# Designing a minibinder against Dps

The target is the DNA starvation/stationary phase protection protein Dps from Flavobacteriaceae, possibly one domain of it: MAHYKSSIKIDNKDQLVNILNQQLADTIDLHSQVKQAHWNVKGPNFYALHEMFDEFASEILEFIDTIAERITALGGVAEGSLKAVSRKTRLKSNPDTFQIGASAVKELSLKYQQLGSSTREAIHASENLEDAATADLFTEVVRRLDKTLWMLEAHIQ

The starting design is a 64-residue minibinder: QPPSSPEAVELLVRFFAALRPFSGRDRSAAFRRLSSLLAASDPRDDEAILREVIREVERELARQ

In silico complex, binder last:
Amino acid sequence: MAHYKSSIKIDNKDQLVNILNQQLADTIDLHSQVKQAHWNVKGPNFYALHEMFDEFASEILEFIDTIAERITALGGVAEGSLKAVSRKTRLKSNPDTFQIGASAVKELSLKYQQLGSSTREAIHASENLEDAATADLFTEVVRRLDKTLWMLEAHIQ
Amino acid sequence: QPPSSPEAVELLVRFFAALRPFSGRDRSAAFRRLSSLLAASDPRDDEAILREVIREVERELARQ
Repeated sequence: MAHYKSSIKIDNKDQLVNILNQQLADTIDLHSQVKQAHWNVKGPNFYALHEMFDEFASEILEFIDTIAERITALGGVAEGSLKAVSRKTRLKSNPDTFQIGASAVKELSLKYQQLGSSTREAIHASENLEDAATADLFTEVVRRLDKTLWMLEAHIQ
Repeated sequence: QPPSSPEAVELLVRFFAALRPFSGRDRSAAFRRLSSLLAASDPRDDEAILREVIREVERELARQ
């Protein structure tokens, strides 16, 4: 009987799955916060911000799927349930209120900075665990987060 | 890392305004194209890429 074997050490697989599940929780939380801003944004530039936030949310769903599918490819369980995310997320929450556009942009840019920073740490951790494929995954996510952050920061200035 | 500019805001507003008549699928496809091009490029090219994608969208709009 053929067994699936990875080139990645067994102990490294557990650590990689833990790294990926932490990023998964943060990324799912960011998706929720972007949708919250999309629904509740008010004020100048409403249409552009409303559409931009919805596109950001769609992009984050791609990251969520990519991270979750890497977890299962490594033999782990993707922990994307609402309760699991609530326990694990490192992102801070904002009050559920209407948001004037500049305020919404400011709050989201802080969350994007936080996720970008933790995703960069995840690149390093994946490299140290000799998983170039996971490091490459996070590198692509970081490049896209940086450009989204650029779009957000344009609206603050 | 270059700072954002007031022109970048105007370009982003123009981009989403130009996409308004398109379907949700086409709007998302255009945004994903923009995001992918920006992610693959040198930061110094970001405004030029945004301008070029806007021109593509506006040309497509004019053909409709």

The site is mostly helical. One stretch of the target, from Asn45 to Glu62, is rich in acidic residues. Another, from Arg143 to Gln157, places basic side chains beside the nonpolar surfaces of Trp150 and Met151.

All structures and binding effects here are computed, and would need experiments to confirm them. Each variant is made from the running best and compared with it, beginning with the starting design, which the model cannot place reliably on the target.

## Helices 1 and 2 and their neighbours

Variant 1: What do F16Y and R20M do in the binder's helix 1?

Result: The pair comes out behind in the prediction and is dropped. It adds a hydroxyl and removes a positive charge, but neither design has a reliable bound position, so contacts cannot explain the difference.

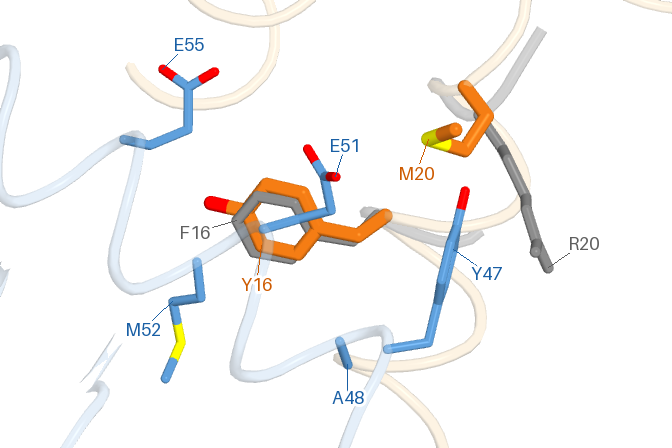
F16Y and R20M near target Tyr47, Ala48, Glu51, Met52 and Glu55, with old side chains gray, new ones orange and target residues blue. Here and below, any dashes link polar atoms that lie close in one sampled model; only those that persist from model to model count as bonds in the text.

Variant 2: What follows from L38M in helix 2 with E52R in helix 3?

Result: The modelled interface improves, and this becomes the running best. The binder now takes a defined position, with its Met38 lying against target Lys147, Trp150 and Met151 and making a backbone hydrogen bond to Lys147. Flexible methionine may fit there better than branched leucine. Binder Arg52 makes no lasting target contact, though an indirect contribution remains possible.

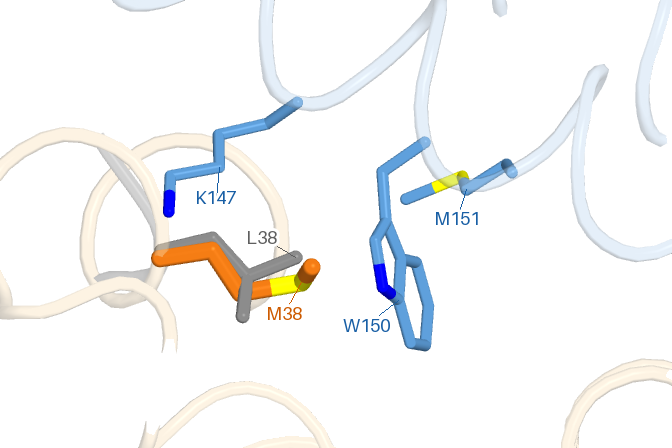
L38M beside target Lys147, Trp150 and Met151.

Variant 3: How does a larger ring, F16W, fare in helix 1?

Result: Predicted binding is essentially unchanged, and Phe16 stays. Phenylalanine rests on target Glu51 and Met52, while tryptophan also reaches Tyr47, Ala48 and Glu55. Binder Leu12 gains contact with target His155, but binder Val13 leaves target Ala48, and binder Arg32 loses its salt bridge to target Glu62. These effects may cancel.

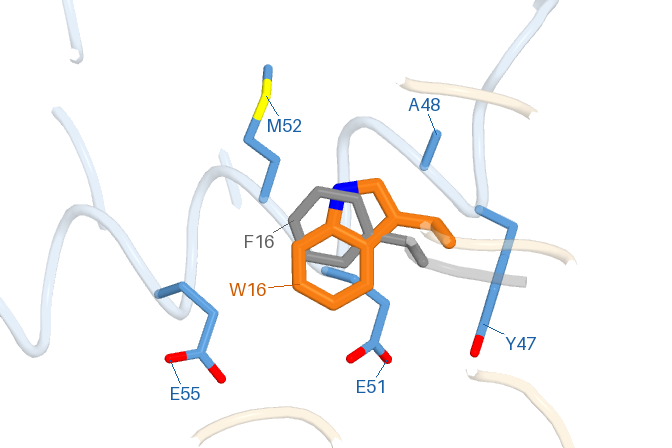
F16W among target Tyr47, Ala48, Glu51, Met52 and Glu55.

Variant 4: What happens with P3A in the binder's opening loop and M38L in helix 2?

Result: The changes are predicted to impair binding and are not kept. Binder Pro3 and Met38 both touch target Trp150 in the running best, and without them the binder's placement becomes uncertain. Either change could be responsible.

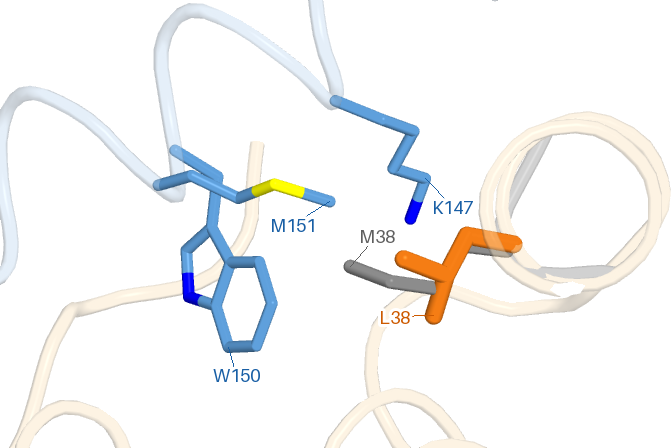
M38L beside target Lys147, Trp150 and Met151.

Variant 5: What do V13L in helix 1 and A39D in helix 2 do together?

Result: This is a predicted loss, and the running best stands. Binder Val13 sits against target Ala48, and binder Ala39 against target Arg143, whereas the variant has no dependable placement. Leucine may be too bulky, or aspartate costly to bury even near arginine, but the two effects are not separated.

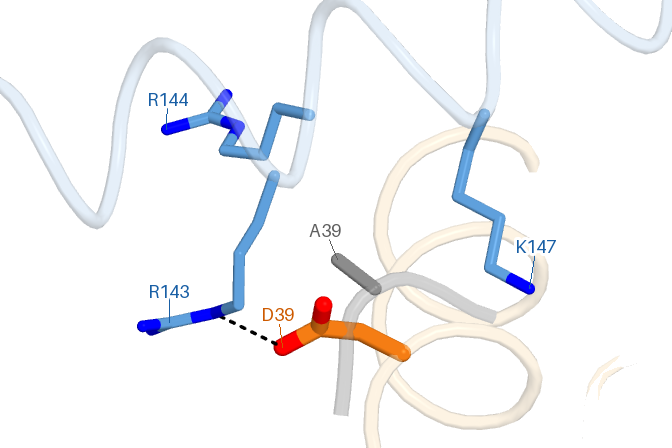
A39D near target Arg143, Arg144 and Lys147.

## The acidic and basic patches facing helix 2

Variant 6: What is the effect of S28R, early in helix 2?

Result: A predicted gain makes this the running best. Serine hydrogen-bonds to target Glu55. Arginine forms salt bridges with target Asp54 and Glu55, and both touches and hydrogen-bonds to Ser58. Its length and positive charge appear well suited to this acidic patch.

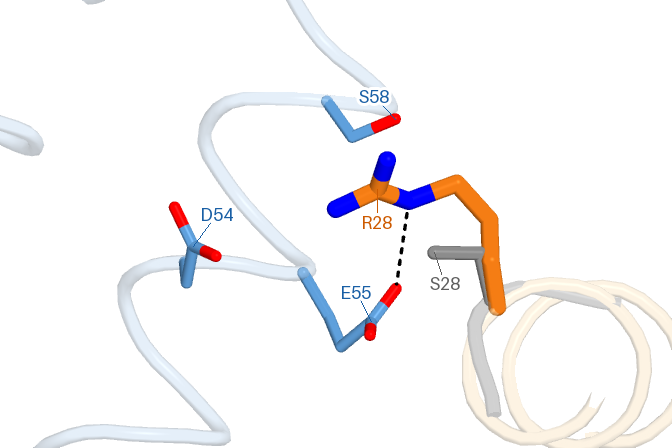
S28R with target Asp54, Glu55 and Ser58.

Variant 7: How does A39V fare at the other end of helix 2?

Result: The design is more likely to bind, by the model, and Val39 is carried forward. Alanine touches target Arg143, and valine extends the contact to Arg144. Arginine has a hydrocarbon stem beneath its charged tip, which probably gives the added methyl groups a surface to rest on.

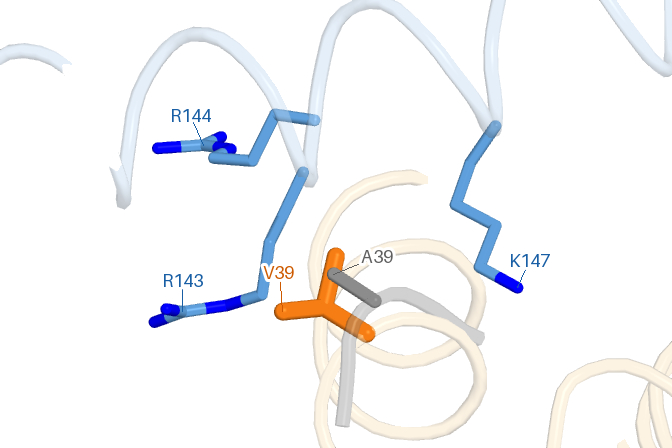
A39V near target Arg143, Arg144 and Lys147.

Variant 8: What comes of pairing M38L with D46N in helix 3?

Result: The modelled interface deteriorates, so the pair is dropped. Binder Leu38 still contacts target Lys147 and Trp150 but, unlike methionine, misses Met151. Binder Asn46 keeps target Trp150 while losing aspartate's packing and salt bridge with Lys147. Elsewhere, binder Val39 gains target Lys147, binder Gln1 loses its hydrogen bond to that lysine, and binder Gln1 and Ser4 leave target Trp150. This variant alone cannot show which change is costly.

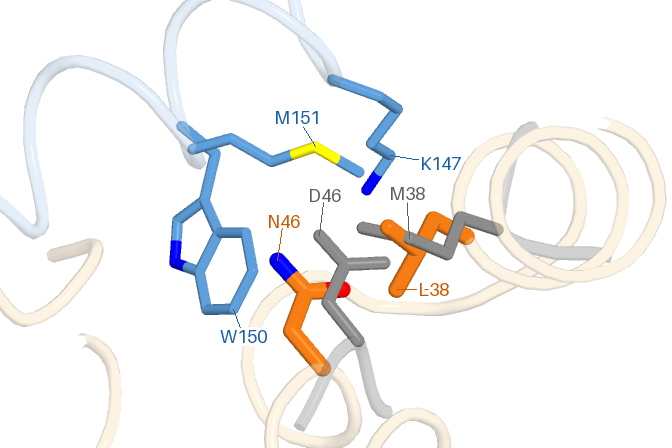
M38L and D46N with target Lys147, Trp150 and Met151.

Variant 9: What does exchanging one positive side chain for another, R28K, do?

Result: The predicted loss is large, and Arg28 stays. Lysine only grazes target Glu55 and Ser58, giving up arginine's salt bridges and hydrogen bond. Binder Gln1 and Ser4 also lose contacts. Charge alone seems insufficient: arginine's broad guanidinium group can engage several partners more readily than lysine's single amine.

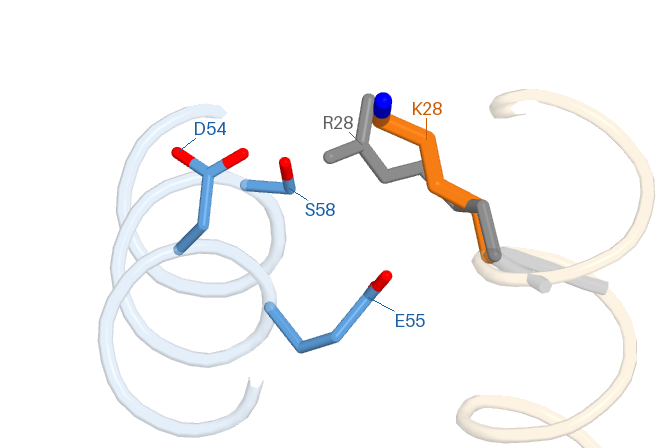
R28K with target Asp54, Glu55 and Ser58.

## The nonpolar surface and its polar rim

Variant 10: How do F16Y in helix 1 and E47W in helix 3 fare together?

Result: They come out far behind in the prediction and are discarded. In the running best, binder Phe16 lies on target Ala48, Glu51 and Met52, and binder Glu47 just brushes target Trp150. The variant cannot be placed reliably. A buried hydroxyl or a crowded tryptophan could be the cause.

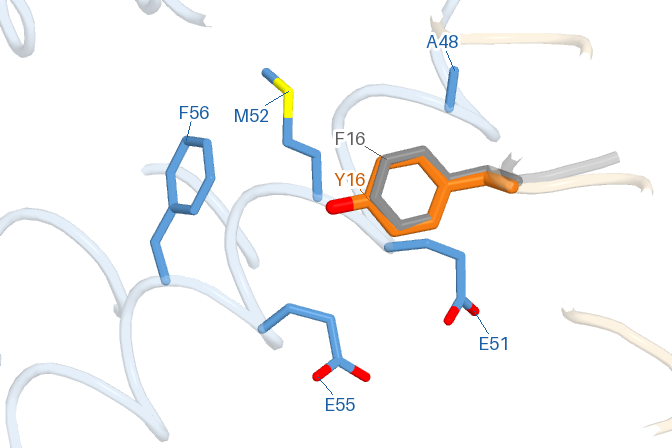
F16Y among target Ala48, Glu51, Met52, Glu55 and Phe56.

Variant 11: What does S4E do in the binder's opening loop?

Result: It is predicted to impair binding, so Ser4 remains. Serine nestles against target Trp150 and Ala154, whereas glutamate finds no stable partner. Binder Pro3 picks up target Trp150, Glu153 and Ala154, but binder Gln1 loses contacts and binder Arg28 loses its bridge to target Glu55. The longer, charged side chain may displace the loop.

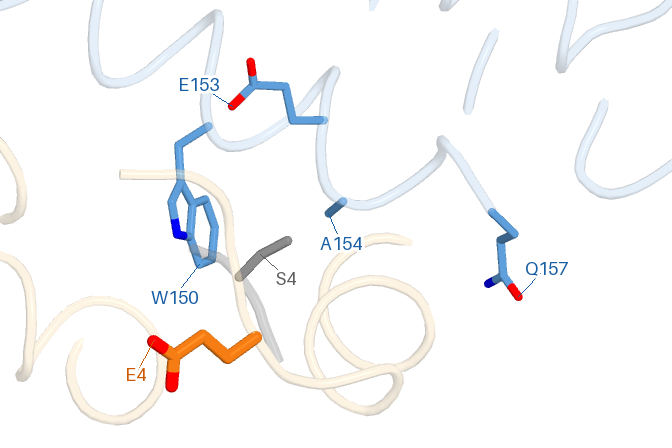
S4E near target Trp150, Glu153, Ala154 and Gln157.

Variant 12: What follows from R20I in helix 1 with S35E in helix 2?

Result: The design is much less likely to bind, by the model, and is set aside. Beforehand, binder Arg20 leans on target Tyr47 and binder Ser35 hydrogen-bonds to target Glu59; afterwards, no clear bound arrangement emerges. Repulsion between the new glutamate and target Glu59 is plausible, although losing the arginine may also matter.

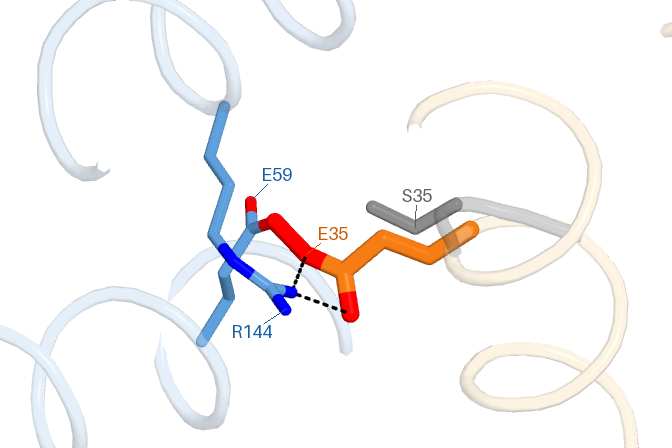
S35E near target Glu59 and Arg144.

Variant 13: What is the effect of L34V in helix 2?

Result: The modelled interface deteriorates, and Leu34 is retained. Leucine sits against target Met151, which valine scarcely reaches. The shorter side chain probably leaves this nonpolar contact loosely filled. Binder Gln1 and Ser4 again lose contacts.

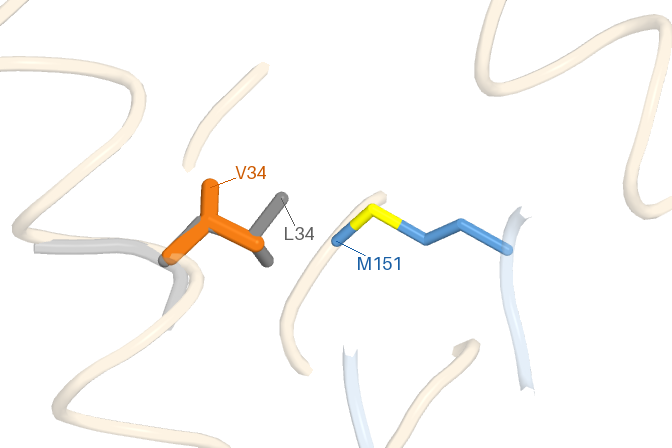
L34V beside target Met151.

Variant 14: What does D46N do on its own?

Result: It comes out ahead in the prediction and joins the running best. Binder Asn46 stays on target Trp150 and gives up the salt bridge to Lys147. That lysine now hydrogen-bonds to binder Ser35 and touches both Ser35 and Val39, which may more than repay the lost bridge.

Variant 8 differs from this one only by M38L, so its predicted loss points to leucine. The same binder Gln1 and Ser4 contacts vanish here as in variants 8, 9 and 13, suggesting that they are dispensable.

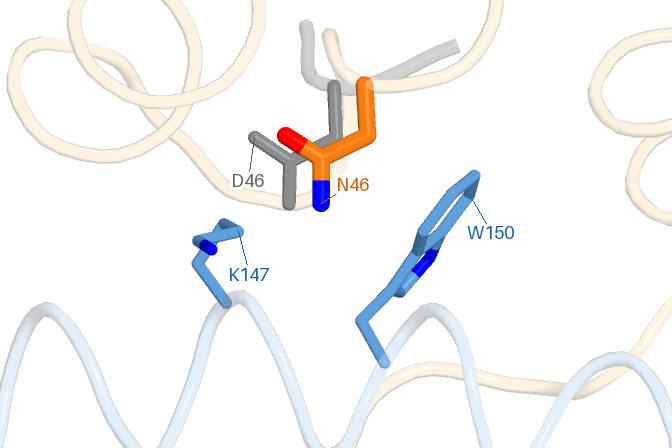
D46N with target Lys147 and Trp150.

Variant 15: How does F31Y fare in helix 2?

Result: The prediction is about level, and Phe31 stays. Both rings lie on target Glu55, Phe56 and Met151. Tyrosine also contacts target Glu59 and hydrogen-bonds to it and Lys147. Binder Leu12 gains target His155, while binder Met38 loses target Trp150. The new bonds may only offset the cost of stripping water from the hydroxyl.

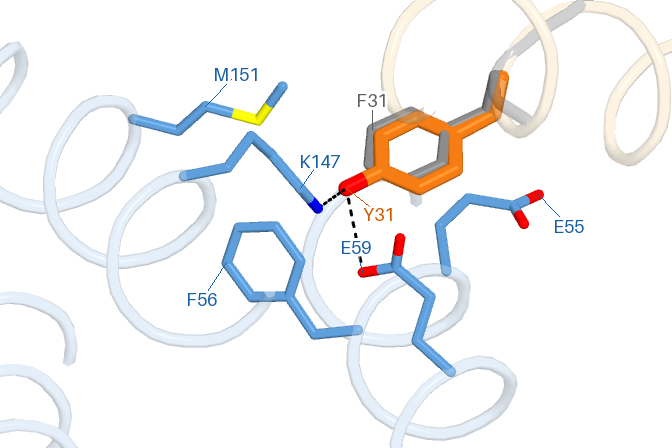
F31Y among target Glu55, Phe56, Glu59, Lys147 and Met151.

Variant 16: What do V13T in helix 1 and S36D in helix 2 do together?

Result: They are predicted to improve binding, and both are carried forward. Binder Val13 touches target Asn45 and Ala48; similarly shaped threonine keeps Ala48 and hydrogen-bonds to Asn45. Binder Ser36 has no regular partner, but aspartate forms a salt bridge with target Arg144.

Binder Ser5 also gains a backbone-to-backbone hydrogen bond with target Ala154. On the other hand, binder Arg32 approaches the like-charged target Arg144, and binder Met38 leaves target Trp150. Neither change can be credited separately.

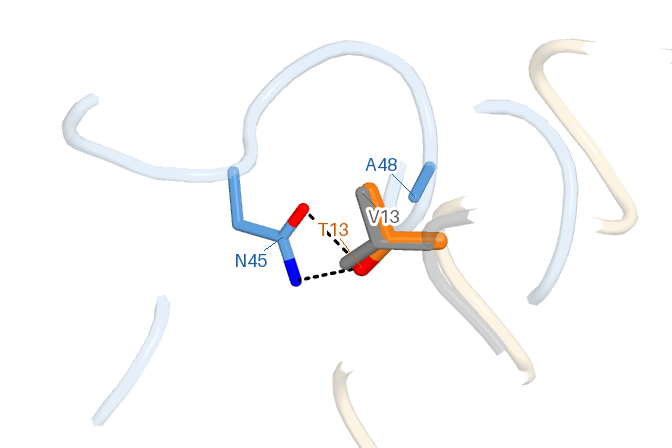
V13T with target Asn45 and Ala48.

Variant 17: What does F31Y do with binder Thr13 and Asp36 in place?

Result: Predicted binding holds roughly steady, so the running best is unchanged. Either ring contacts target Glu55, Phe56, Glu59 and Met151. Tyrosine adds a hydrogen bond to target Lys147, again with no evident net benefit.

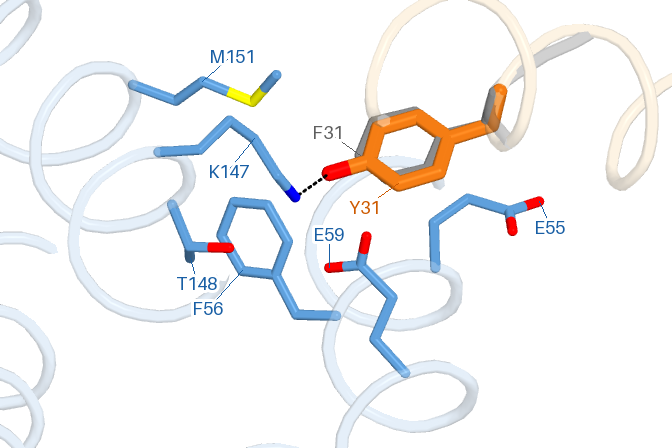
F31Y among target Glu55, Phe56, Glu59, Lys147, Thr148 and Met151.

## The whole interface

The overall best is variant 16, which carries V13T, S28R, S36D, L38M, A39V, D46N and E52R. It comes out far ahead of the start in the prediction, and its interface is modelled with confidence.

Its sequence is: QPPSSPEAVELLTRFFAALRPFSGRDRRAAFRRLSDLMVASDPRDNEAILRRVIREVERELARQ

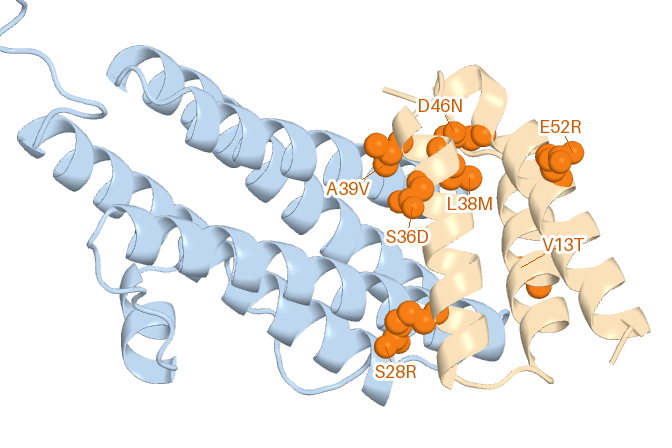
The final complex, with the target pale blue, the binder pale orange and side chains that differ from the start as orange spheres.

The predictions favor a binder whose helix 2 spans the target's acidic and basic patches. Binder position 28 does best with arginine, reaching target Asp54, Glu55 and Ser58. At the basic end, the model prefers valine to alanine at binder position 39 and asparagine to aspartate at 46, with binder Ser35 bonding to target Glu59 and Lys147. Binder Thr13 and Asp36, favored as a pair, supply polar partners for target Asn45 and Arg144.

Between the patches, the model favors nonpolar side chains long enough to reach target Met151, notably binder Leu34 and Met38. Binder position 31 accepts phenylalanine or tyrosine, and position 16, over target Glu51 and Met52, accepts phenylalanine or tryptophan.

The predictions argue against lysine at binder position 28, valine at 34, leucine at 38 and glutamate at 4. F16Y, S35E and A39D fall behind only alongside other changes, so the case against each is less certain. An added contact is not always a predicted gain: side-chain reach and fit appear to matter more.